The target is a NIPSNAP family protein from Oscillospiraceae.

Target sequence: MYELRIYHINPGKLDLVVQRFEQHTFHIFERLGIQVVDFWVDCSGDDTLYYIVKWADKAEMDEKWGLFVDDAEWKAAYADSEKDGETVHTIENHLMERLAGAPQNWA

Starting antibody Fv, numbered sequentially along each chain: VH: EVKLVESGGGLVKPGGSLKLSCAASGFNILQSEMSWVRQTPEKRLEWVVSIDELGLQRYLDSVKGRFTVSRDNARNILYLQMTSLRSEDTAMYFCARLPINPNGENGDPSVWGAGTSVTVSS VL: DVLMTQTPLSLPVSLGDQASISCRSSQTLLLSKGNTYLDWFLQKPGQSPKLLIYKASNRYSGVPDRFSGSGSGTDFTLKISRVEAEDLGVYYCFQDYESPYTFGGGTKLEIK

A model of the two together, with the target as the first chain:
Amino acid sequence: MYELRIYHINPGKLDLVVQRFEQHTFHIFERLGIQVVDFWVDCSGDDTLYYIVKWADKAEMDEKWGLFVDDAEWKAAYADSEKDGETVHTIENHLMERLAGAPQNWA
Amino acid sequence: EVKLVESGGGLVKPGGSLKLSCAASGFNILQSEMSWVRQTPEKRLEWVVSIDELGLQRYLDSVKGRFTVSRDNARNILYLQMTSLRSEDTAMYFCARLPINPNGENGDPSVWGAGTSVTVSS
Amino acid sequence: DVLMTQTPLSLPVSLGDQASISCRSSQTLLLSKGNTYLDWFLQKPGQSPKLLIYKASNRYSGVPDRFSGSGSGTDFTLKISRVEAEDLGVYYCFQDYESPYTFGGGTKLEIK
């Protein structure tokens, strides 16, 4: 249903990753129909980016991530951001369901 | 349940080519960083190549330009195309979920295949 | 490249002994968030490597508590508090801090 993604970013690379999201990744998500709940950066000074994706099911998730990694705009943007060293060290993902009866505070 | 199965190893002459396959089950290889690791006859372990969740490919310098990692997302298969093979490429080749990530769909289990043998000899 | 130096190359022990294996990296493996990207594997004869310890000190699921990892920065230790026969094999440290990812040369744990 929902996927929490956590990007552990290499030192000094947070702004590059944020810029890549703002200039490319958010637009690509819209074009591919990848519905994001929201994006956050860590408040404690750790170089960490968080976002949550809503999926109909695992089949949509697998299909859409496949389309994303093969997308020509993504490949070009990623190659550009990586030209001076790796930006993202580790990605965590956690599959989640909403608690039964929890109010939905976003659309 | 989570399993990796390599195939495609064999005996080849120097300068030859070989394509290894790694069939994954129990998890989606797109959601993991996947690696090929080789073990030499002297039992040394050497990471060779990886492809991550965002599509970044990383290569050991000695194999750059000769080896190509790829995947078939629909079939959940990781490949290693090897060309211009040298005697020092002789090893057991493992497919593995590496680097270690302590999370993921199934708690990010550590998994290695049993390996496929590659021998480069005249 | 990160060079991983592992000592000793061979460690003969009696069952019930404590064993200690050292791994040293040529640079820090500590990322700014406090994670240390050093792992330990055990390869038993005829098997693929199996994860024991990740991020320097975390035991992987199902690994007995007689195994412990410690260290930070560049110096790391794997300890086995009481060696059992099932612990025999070759131990490898591995850094996944930066590519190319690298293994130590291995330590063979064997009975005297």
């Amino acid at each position: 249903m929902y996927e929490l993604r956590i990007y552990h970013i290499n030192p000094g690379k947070l702004d590059l990753v944020v810029q890549r999201f703002e200039q490319h990744t958010f637009h690509i998500f819209e074009r591919l129909g990848i519905q994001v709940v929201d994006f956050w950066v860590d408040c404690s000074g750790d170089d960490t980016l968080y976002y949550i994706v809503k999926w109909a099911d695992k089949a949509e998730m697998d299909e859409k991530w496949g389309l994303f990694v093969d997308d020509a705009e993504w490949k070009a943007a990623y190659a550009d951001s990586e030209k001076d060293g790796e930006t993202v060290h580790t990605i965590e993902n956690h599959l989640m369901e909403r608690l039964a009866g929890a109010p939905q505070n976003w659309a | 349940e989570v399993k990796l199965v390599e195939s495609g190893g064999g005996l080849v002459k120097p300068g030859g080519s070989l394509k290894l396959s790694c069939a994954a089950s129990g998890f989606n290889i797109l959601q993991s960083e996947m690696s090929w690791v080789r073990q030499t006859p002297e039992k040394r372990l050497e990471w060779v190549v990886s492809i991550d969740e965002l599509g970044l490919q990383r290569y050991l310098d000695s194999v750059k330009g000769r080896f190509t990692v790829s995947r078939d997302n629909a079939r959940n298969i990781l490949y290693l195309q090897m060309t211009s093979l040298r005697s020092e490429d002789t090893a057991m080749y493992f497919c593995a979920r590496l680097p270690i990530n302590p999370n993921g769909e199934n708690g990010d289990p550590s998994v290695w295949g049993a390996g496929t043998s590659v021998t480069v000899s005249s | 490249d990160v060079l991983m130096t592992q000592t000793p190359l061979s460690l003969p022990v009696s069952l019930g002994d404590q064993a200690s294996i050292s791994c040293r990296s040529s640079q820090t493996l500590l990322l700014s968030k406090g994670n240390t990207y050093l792992d330990w594997f055990l390869q038993k004869p005829g098997q693929s490597p199996k994860l024991l310890i990740y991020k320097a000190s975390n035991r992987y699921s199902g690994v007995p508590d007689r195994f412990s990892g410690s260290g930070s920065g560049t110096d790391f230790t794997l300890k086995i508090s009481r060696v059992e026969a099932e612990d025999l094999g070759v131990y490898y440290c591995f850094q996944d801090y930066e590519s190319p990812y690298t293994f130590g040369g291995g330590t063979k744990l064997e009975i005297k």

All structures and binding effects described here, however believable, come from computation and have not been measured.

## Mutant 1: light 31

The first replacement is L to F at light position 31, in CDR-L1, where leucine rests against target P11 and H89. The mutant scores level with the reference, which remains the starting design. Phenylalanine meets the same two rings, so the site seems to accept a larger hydrophobe without rewarding it.

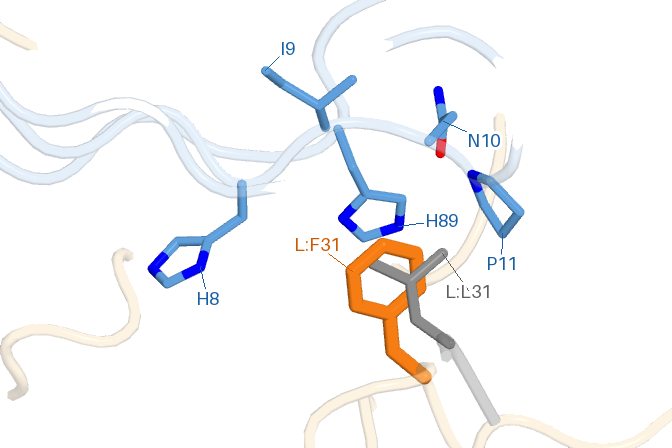
L to F at light 31 near target P11 and H89, with the old side chain gray, the new one orange and target residues blue. Only one of the repeated predictions is pictured each time, with dashes for its possible hydrogen bonds; the text goes by what most predictions agree on, which may be fewer bonds.

## Mutant 2: light 31

The same leucine, lying on target P11 and H89, now changes from L to E. This comes out behind in the prediction. Glutamate finds no stable contact, and light S99 loses its hydrogen bond to target E86, although light K33 gains one to the target D47 backbone. The two rings probably need a nonpolar partner, as both leucine and phenylalanine are.

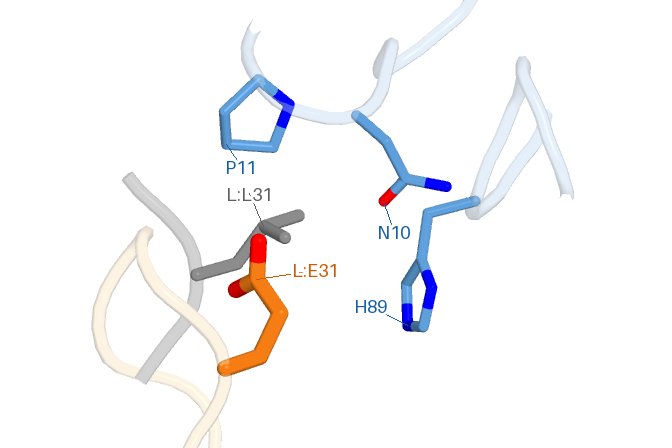
L to E at light 31, with target N10, P11 and H89.

## Mutant 3: heavy 54

Next is L to S at heavy position 54, in CDR-H2. Leucine nestles against target W74, Y78 and I91, and its backbone hydrogen-bonds to W74. The replacement is predicted to be severely damaging. No reliable model of the complex emerges, which suggests that this leucine is a hydrophobic anchor that small, polar serine cannot replace.

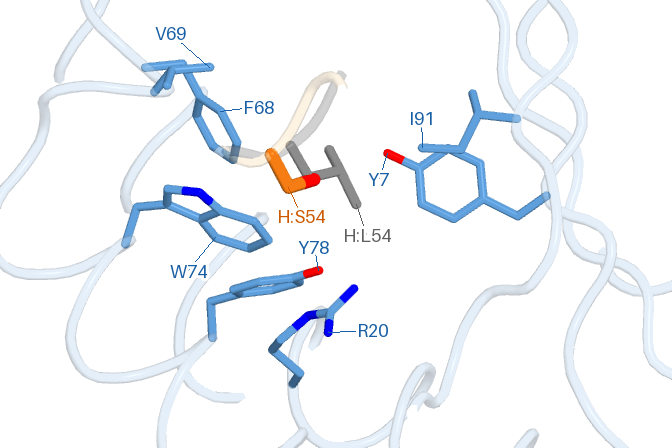
L to S at heavy 54, among target residues including W74, Y78 and I91.

## Mutant 4: heavy 30

L to R at heavy position 30, in CDR-H1, alters a residue that only grazes helical target residues D62, W65, G66 and V69. The mutant scores below the reference. Arginine lies along D62 and G66 and hydrogen-bonds to the D62 backbone. Light Y37 gains a bond to target T90, while heavy N103 stops packing against target E92. Despite the new contacts, a long, charged side chain may be a poor fit beside W65 and V69.

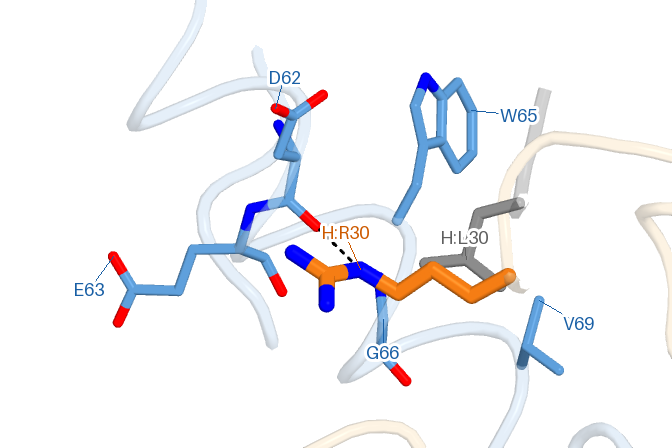
L to R at heavy 30, with target D62, W65, G66 and V69.

## Mutant 5: light 96

In CDR-L3, D to S at light position 96 changes a residue that hydrogen-bonds to target H89 through its backbone. The replacement is predicted to be tolerated, with no real gain, and is not kept. Serine makes the same bond, which plausibly needs no particular side chain. Elsewhere, heavy L30 gains contact with target W65 and light Y37 with target T90, while light S99 lets go of target E86.

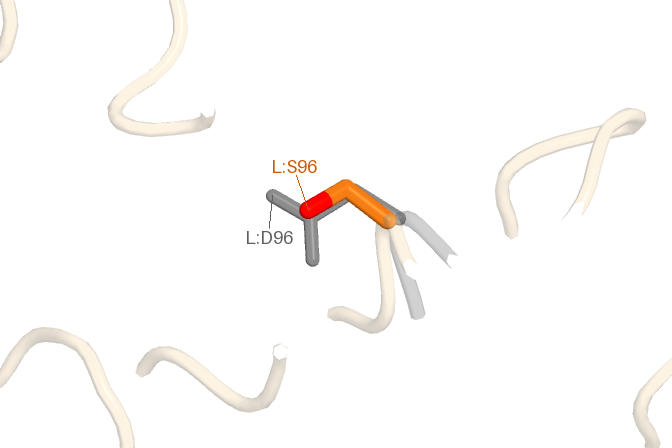
D to S at light 96, with no target residue near enough to draw.

## Mutant 6: heavy 28

The replacement is N to H at heavy position 28, in CDR-H1, where asparagine both touches and hydrogen-bonds to target D62. The mutant comes out ahead in the prediction and becomes the reference. Histidine keeps the packing without the hydrogen bond, and heavy L30 settles against target W65. A closer fit to this helix may matter more than that one bond.

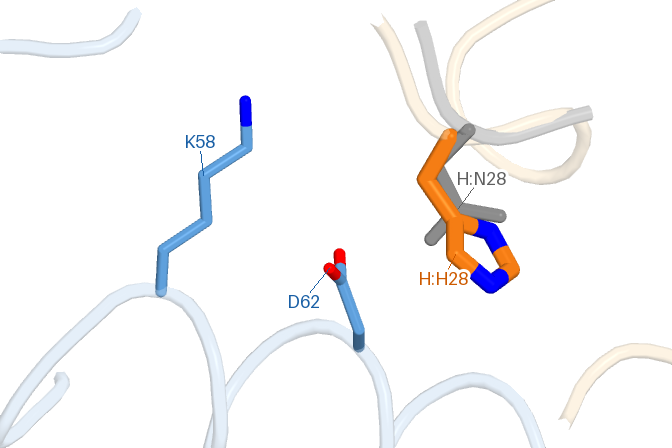
N to H at heavy 28, beside target K58 and D62.

## Mutant 7: heavy 52

D to M at heavy position 52, in CDR-H2, removes an aspartate that hydrogen-bonds to target Y78 in the starting design but only brushes it in the current reference. The mutant scores far below the reference.

Methionine scarcely reaches target H89, and its neighbours rearrange. Heavy L54 trades target Y7 for F68, heavy L56 leaves target E86, and heavy N101 loses its bond to the target I91 backbone. Heavy E53 gains a salt bridge to target R5, and heavy I100 meets target T90. The aspartate may help hold the loop in position despite its slight direct contact.

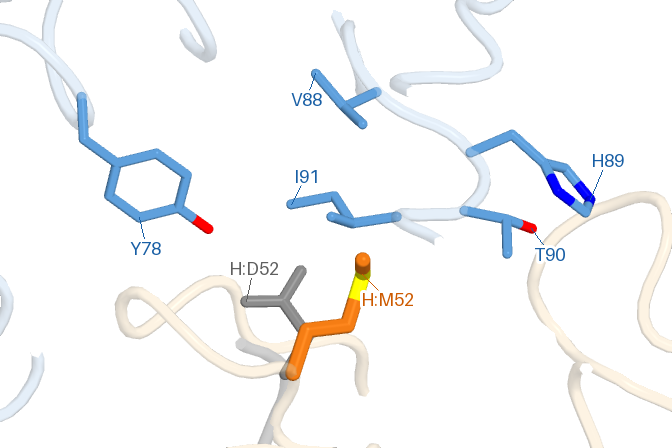
D to M at heavy 52, with target Y78, V88, H89, T90 and I91.

## Mutant 8: heavy 58

R to Y at heavy position 58, also in CDR-H2, replaces an arginine that lies against target loop residue E86 and forms a salt bridge with it. This is predicted to be damaging. Tyrosine still touches and hydrogen-bonds to E86, but heavy L56 and light S99 lose hold of that glutamate, and heavy D52 ends up close to it. The positive charge is probably needed to balance the nearby acids.

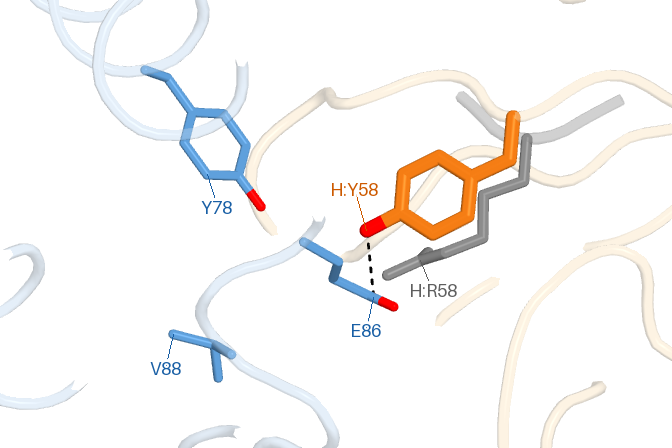
R to Y at heavy 58, near target Y78, E86 and V88.

## Mutant 9: heavy 53

The replacement is E to Q at heavy position 53, in CDR-H2, where glutamate leans on target strand residue I91. Scoring above the reference, this mutant takes its place, with heavy H28 retained. Glutamine keeps the packing and adds a hydrogen bond to the I91 backbone. Heavy N103 also bonds to target E92, while heavy E105 loses target N93 and light S99 loses target E86. An amide can donate a hydrogen bond where a carboxylate cannot, and is likely easier to bury beside isoleucine.

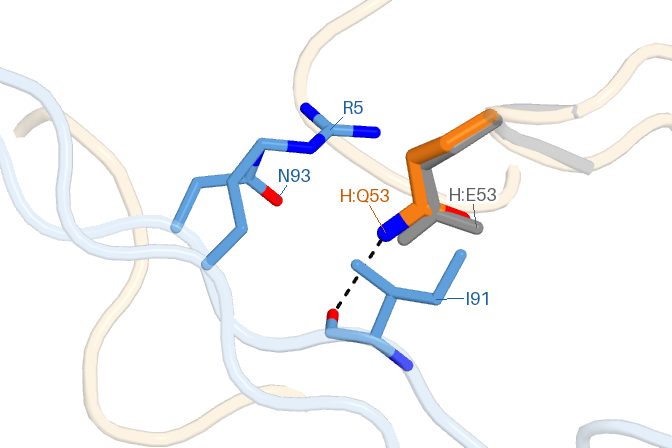
E to Q at heavy 53, with target R5, I91 and N93.

## Mutant 10: light 33

K to N at light position 33, in CDR-L1, changes a lysine in only faint contact with target D46. The prediction puts the mutant even with the reference, so lysine stays. Asparagine touches and hydrogen-bonds to target H8. Light S32 and S99 gain bonds to target D47 and E86, respectively, while heavy N103 loses its bond to target E92. These polar contacts appear to be exchangeable with little net effect.

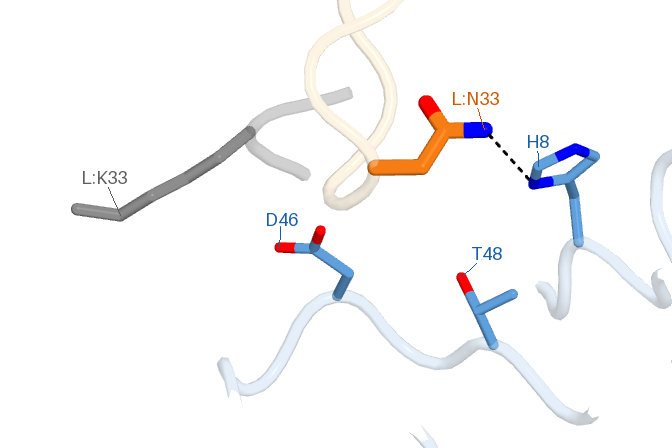
K to N at light 33 near target H8, D46 and T48, with the old binder superimposed on the new pose.

## Mutant 11: heavy 56

L to G at heavy position 56 removes a CDR-H2 side chain that rests on target Y78 and E86. The replacement is predicted to be advantageous and joins heavy H28 and Q53 in the reference. Glycine hardly touches Y78, but heavy L54 now reaches target V88, and light S99 regains target E86, while heavy N103 leaves target H94. The extra room or backbone freedom may let L54 seat more fully.

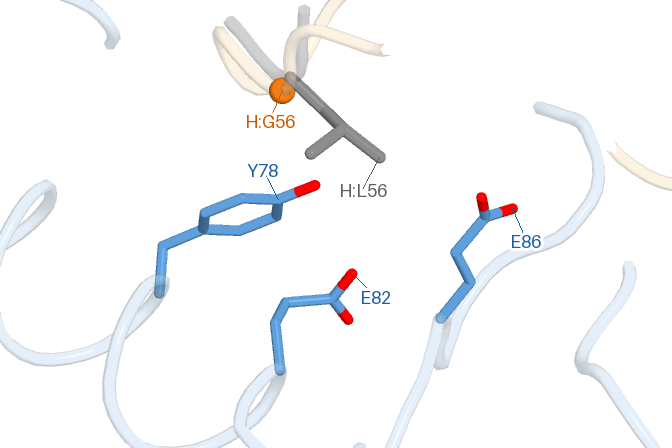
L to G at heavy 56, near target Y78, E82 and E86.

## Mutant 12: heavy 102

In CDR-H3, P to R at heavy position 102 replaces a proline that skims target H8 and T90. The mutant scores about the same as the reference and is set aside. Arginine lies against target H94 without forming a salt bridge, and this contact apparently adds little.

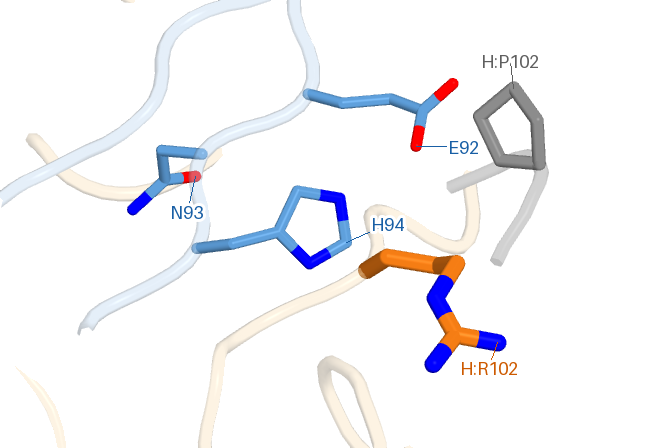
P to R at heavy 102 near target E92, N93 and H94, with the old binder overlaid on the new pose.

## Mutant 13: heavy 56

G to I at heavy position 56 puts a branched side chain where glycine just grazes target Y78. The mutant comes out behind in the prediction. Isoleucine packs against Y78 and heavy Q53 gains a bond to target N93, but heavy L54 loses both Y78 and V88 of the target. Since leucine also trails glycine here, bulk at this position seems to hinder the anchor.

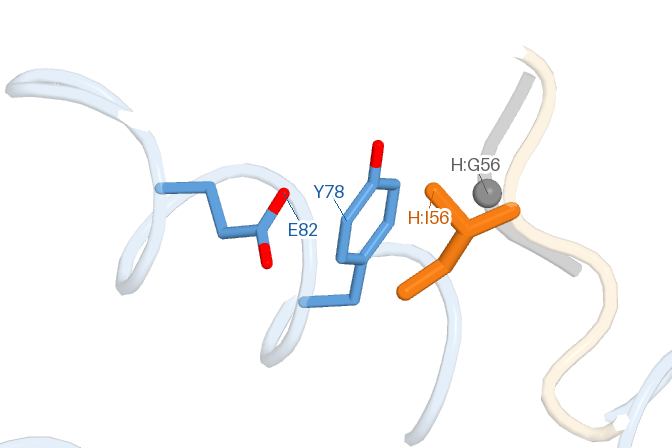
G to I at heavy 56, beside target Y78 and E82.

## Mutant 14: heavy 31

The replacement is Q to R at heavy position 31, in CDR-H1, where glutamine lightly touches target K58, M61, D62 and N93. The predicted effect is neutral, and the reference stands. Arginine packs against M61 and forms a salt bridge with D62, but also approaches the positive K58. Attraction and repulsion may cancel.

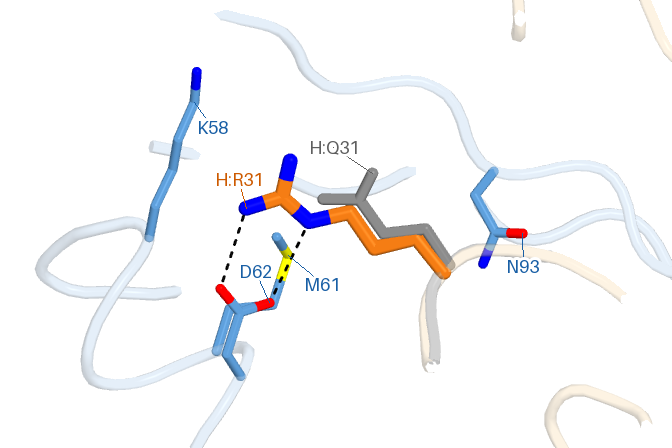
Q to R at heavy 31, with target K58, M61, D62 and N93.

## Mutant 15: heavy 30

L to V at heavy position 30 shortens a side chain that now sits on target W65 and V69. This is predicted to be tolerated, without benefit, so leucine remains. Valine keeps both contacts, heavy Q31 bonds to target N93, and heavy N73 reaches target G66 and D70. Taken with the arginine mutant, this suggests that nonpolar character matters more here than exact size.

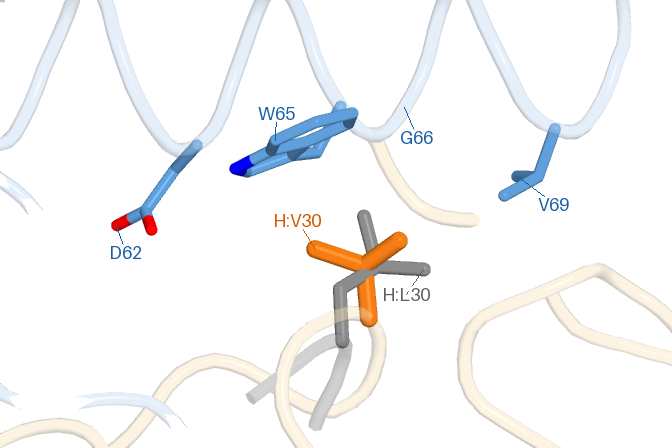
L to V at heavy 30, with target D62, W65, G66 and V69.

## Mutant 16: light 96

D to L at light position 96 changes the residue whose backbone bonds to target H89. The mutant scores on a par with the reference and is not adopted. The backbone bond persists, while heavy R58 gains a bond to the target V88 backbone and heavy N101 one to target E92. Aspartate, serine and leucine all serve, consistent with a main-chain role.

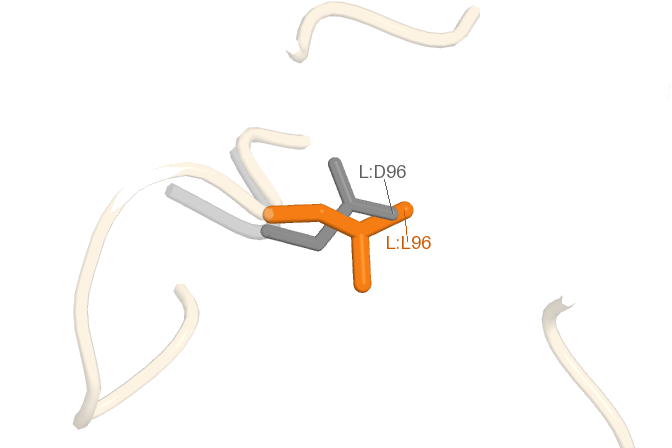
D to L at light 96, with no target residue close enough to show.

## What the target wants

The best design is mutant 11, which carries N to H at position 28, E to Q at position 53 and L to G at position 56, all in the heavy chain. It scores far above the starting design, and its interface is modelled with confidence.

Final sequence: VH: EVKLVESGGGLVKPGGSLKLSCAASGFHILQSEMSWVRQTPEKRLEWVVSIDQLGGQRYLDSVKGRFTVSRDNARNILYLQMTSLRSEDTAMYFCARLPINPNGENGDPSVWGAGTSVTVSS VL: DVLMTQTPLSLPVSLGDQASISCRSSQTLLLSKGNTYLDWFLQKPGQSPKLLIYKASNRYSGVPDRFSGSGSGTDFTLKISRVEAEDLGVYYCFQDYESPYTFGGGTKLEIK

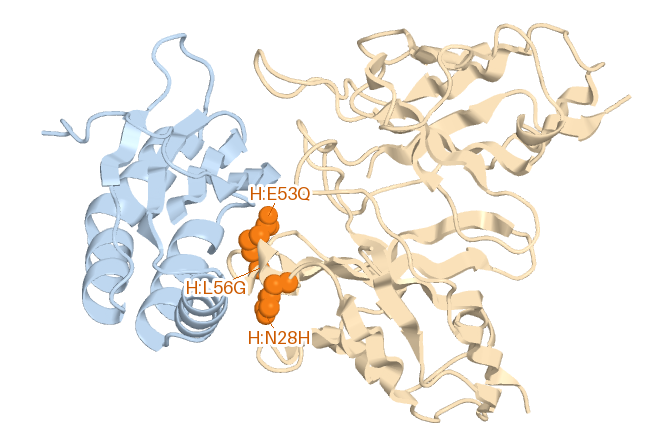
The final complex, with the target pale blue, the binder pale orange and side chains that differ from the start as orange spheres.

The predictions favor an interface built around heavy CDR-H2. Leucine at heavy 54 fills the hydrophobic patch of target W74, Y78, V88 and I91, with glycine at 56 apparently giving it room. Around it, the preferred heavy residues are aspartate at 52, neutral glutamine at 53 for the target I91 backbone, and arginine at 58 for target E86.

On the flanks, they favor histidine at heavy 28 against target D62, leucine or valine at heavy 30 against target W65 and V69, and leucine or phenylalanine at light 31 against target P11 and H89. Light Y37 and the backbones of light 96 and 97 also hold H89, while heavy N101 and N103 meet target E92, though of these only light 96 has been varied. It accepts the replacements tried without gain, as do light 33, heavy 31 and heavy 102.

The predictions argue against serine at heavy 54, methionine at heavy 52, bulk at heavy 56, loss of the charge at heavy 58, arginine at heavy 30 and glutamate at light 31. An added contact alone is a poor guide to predicted binding, especially when it comes at the expense of heavy L54.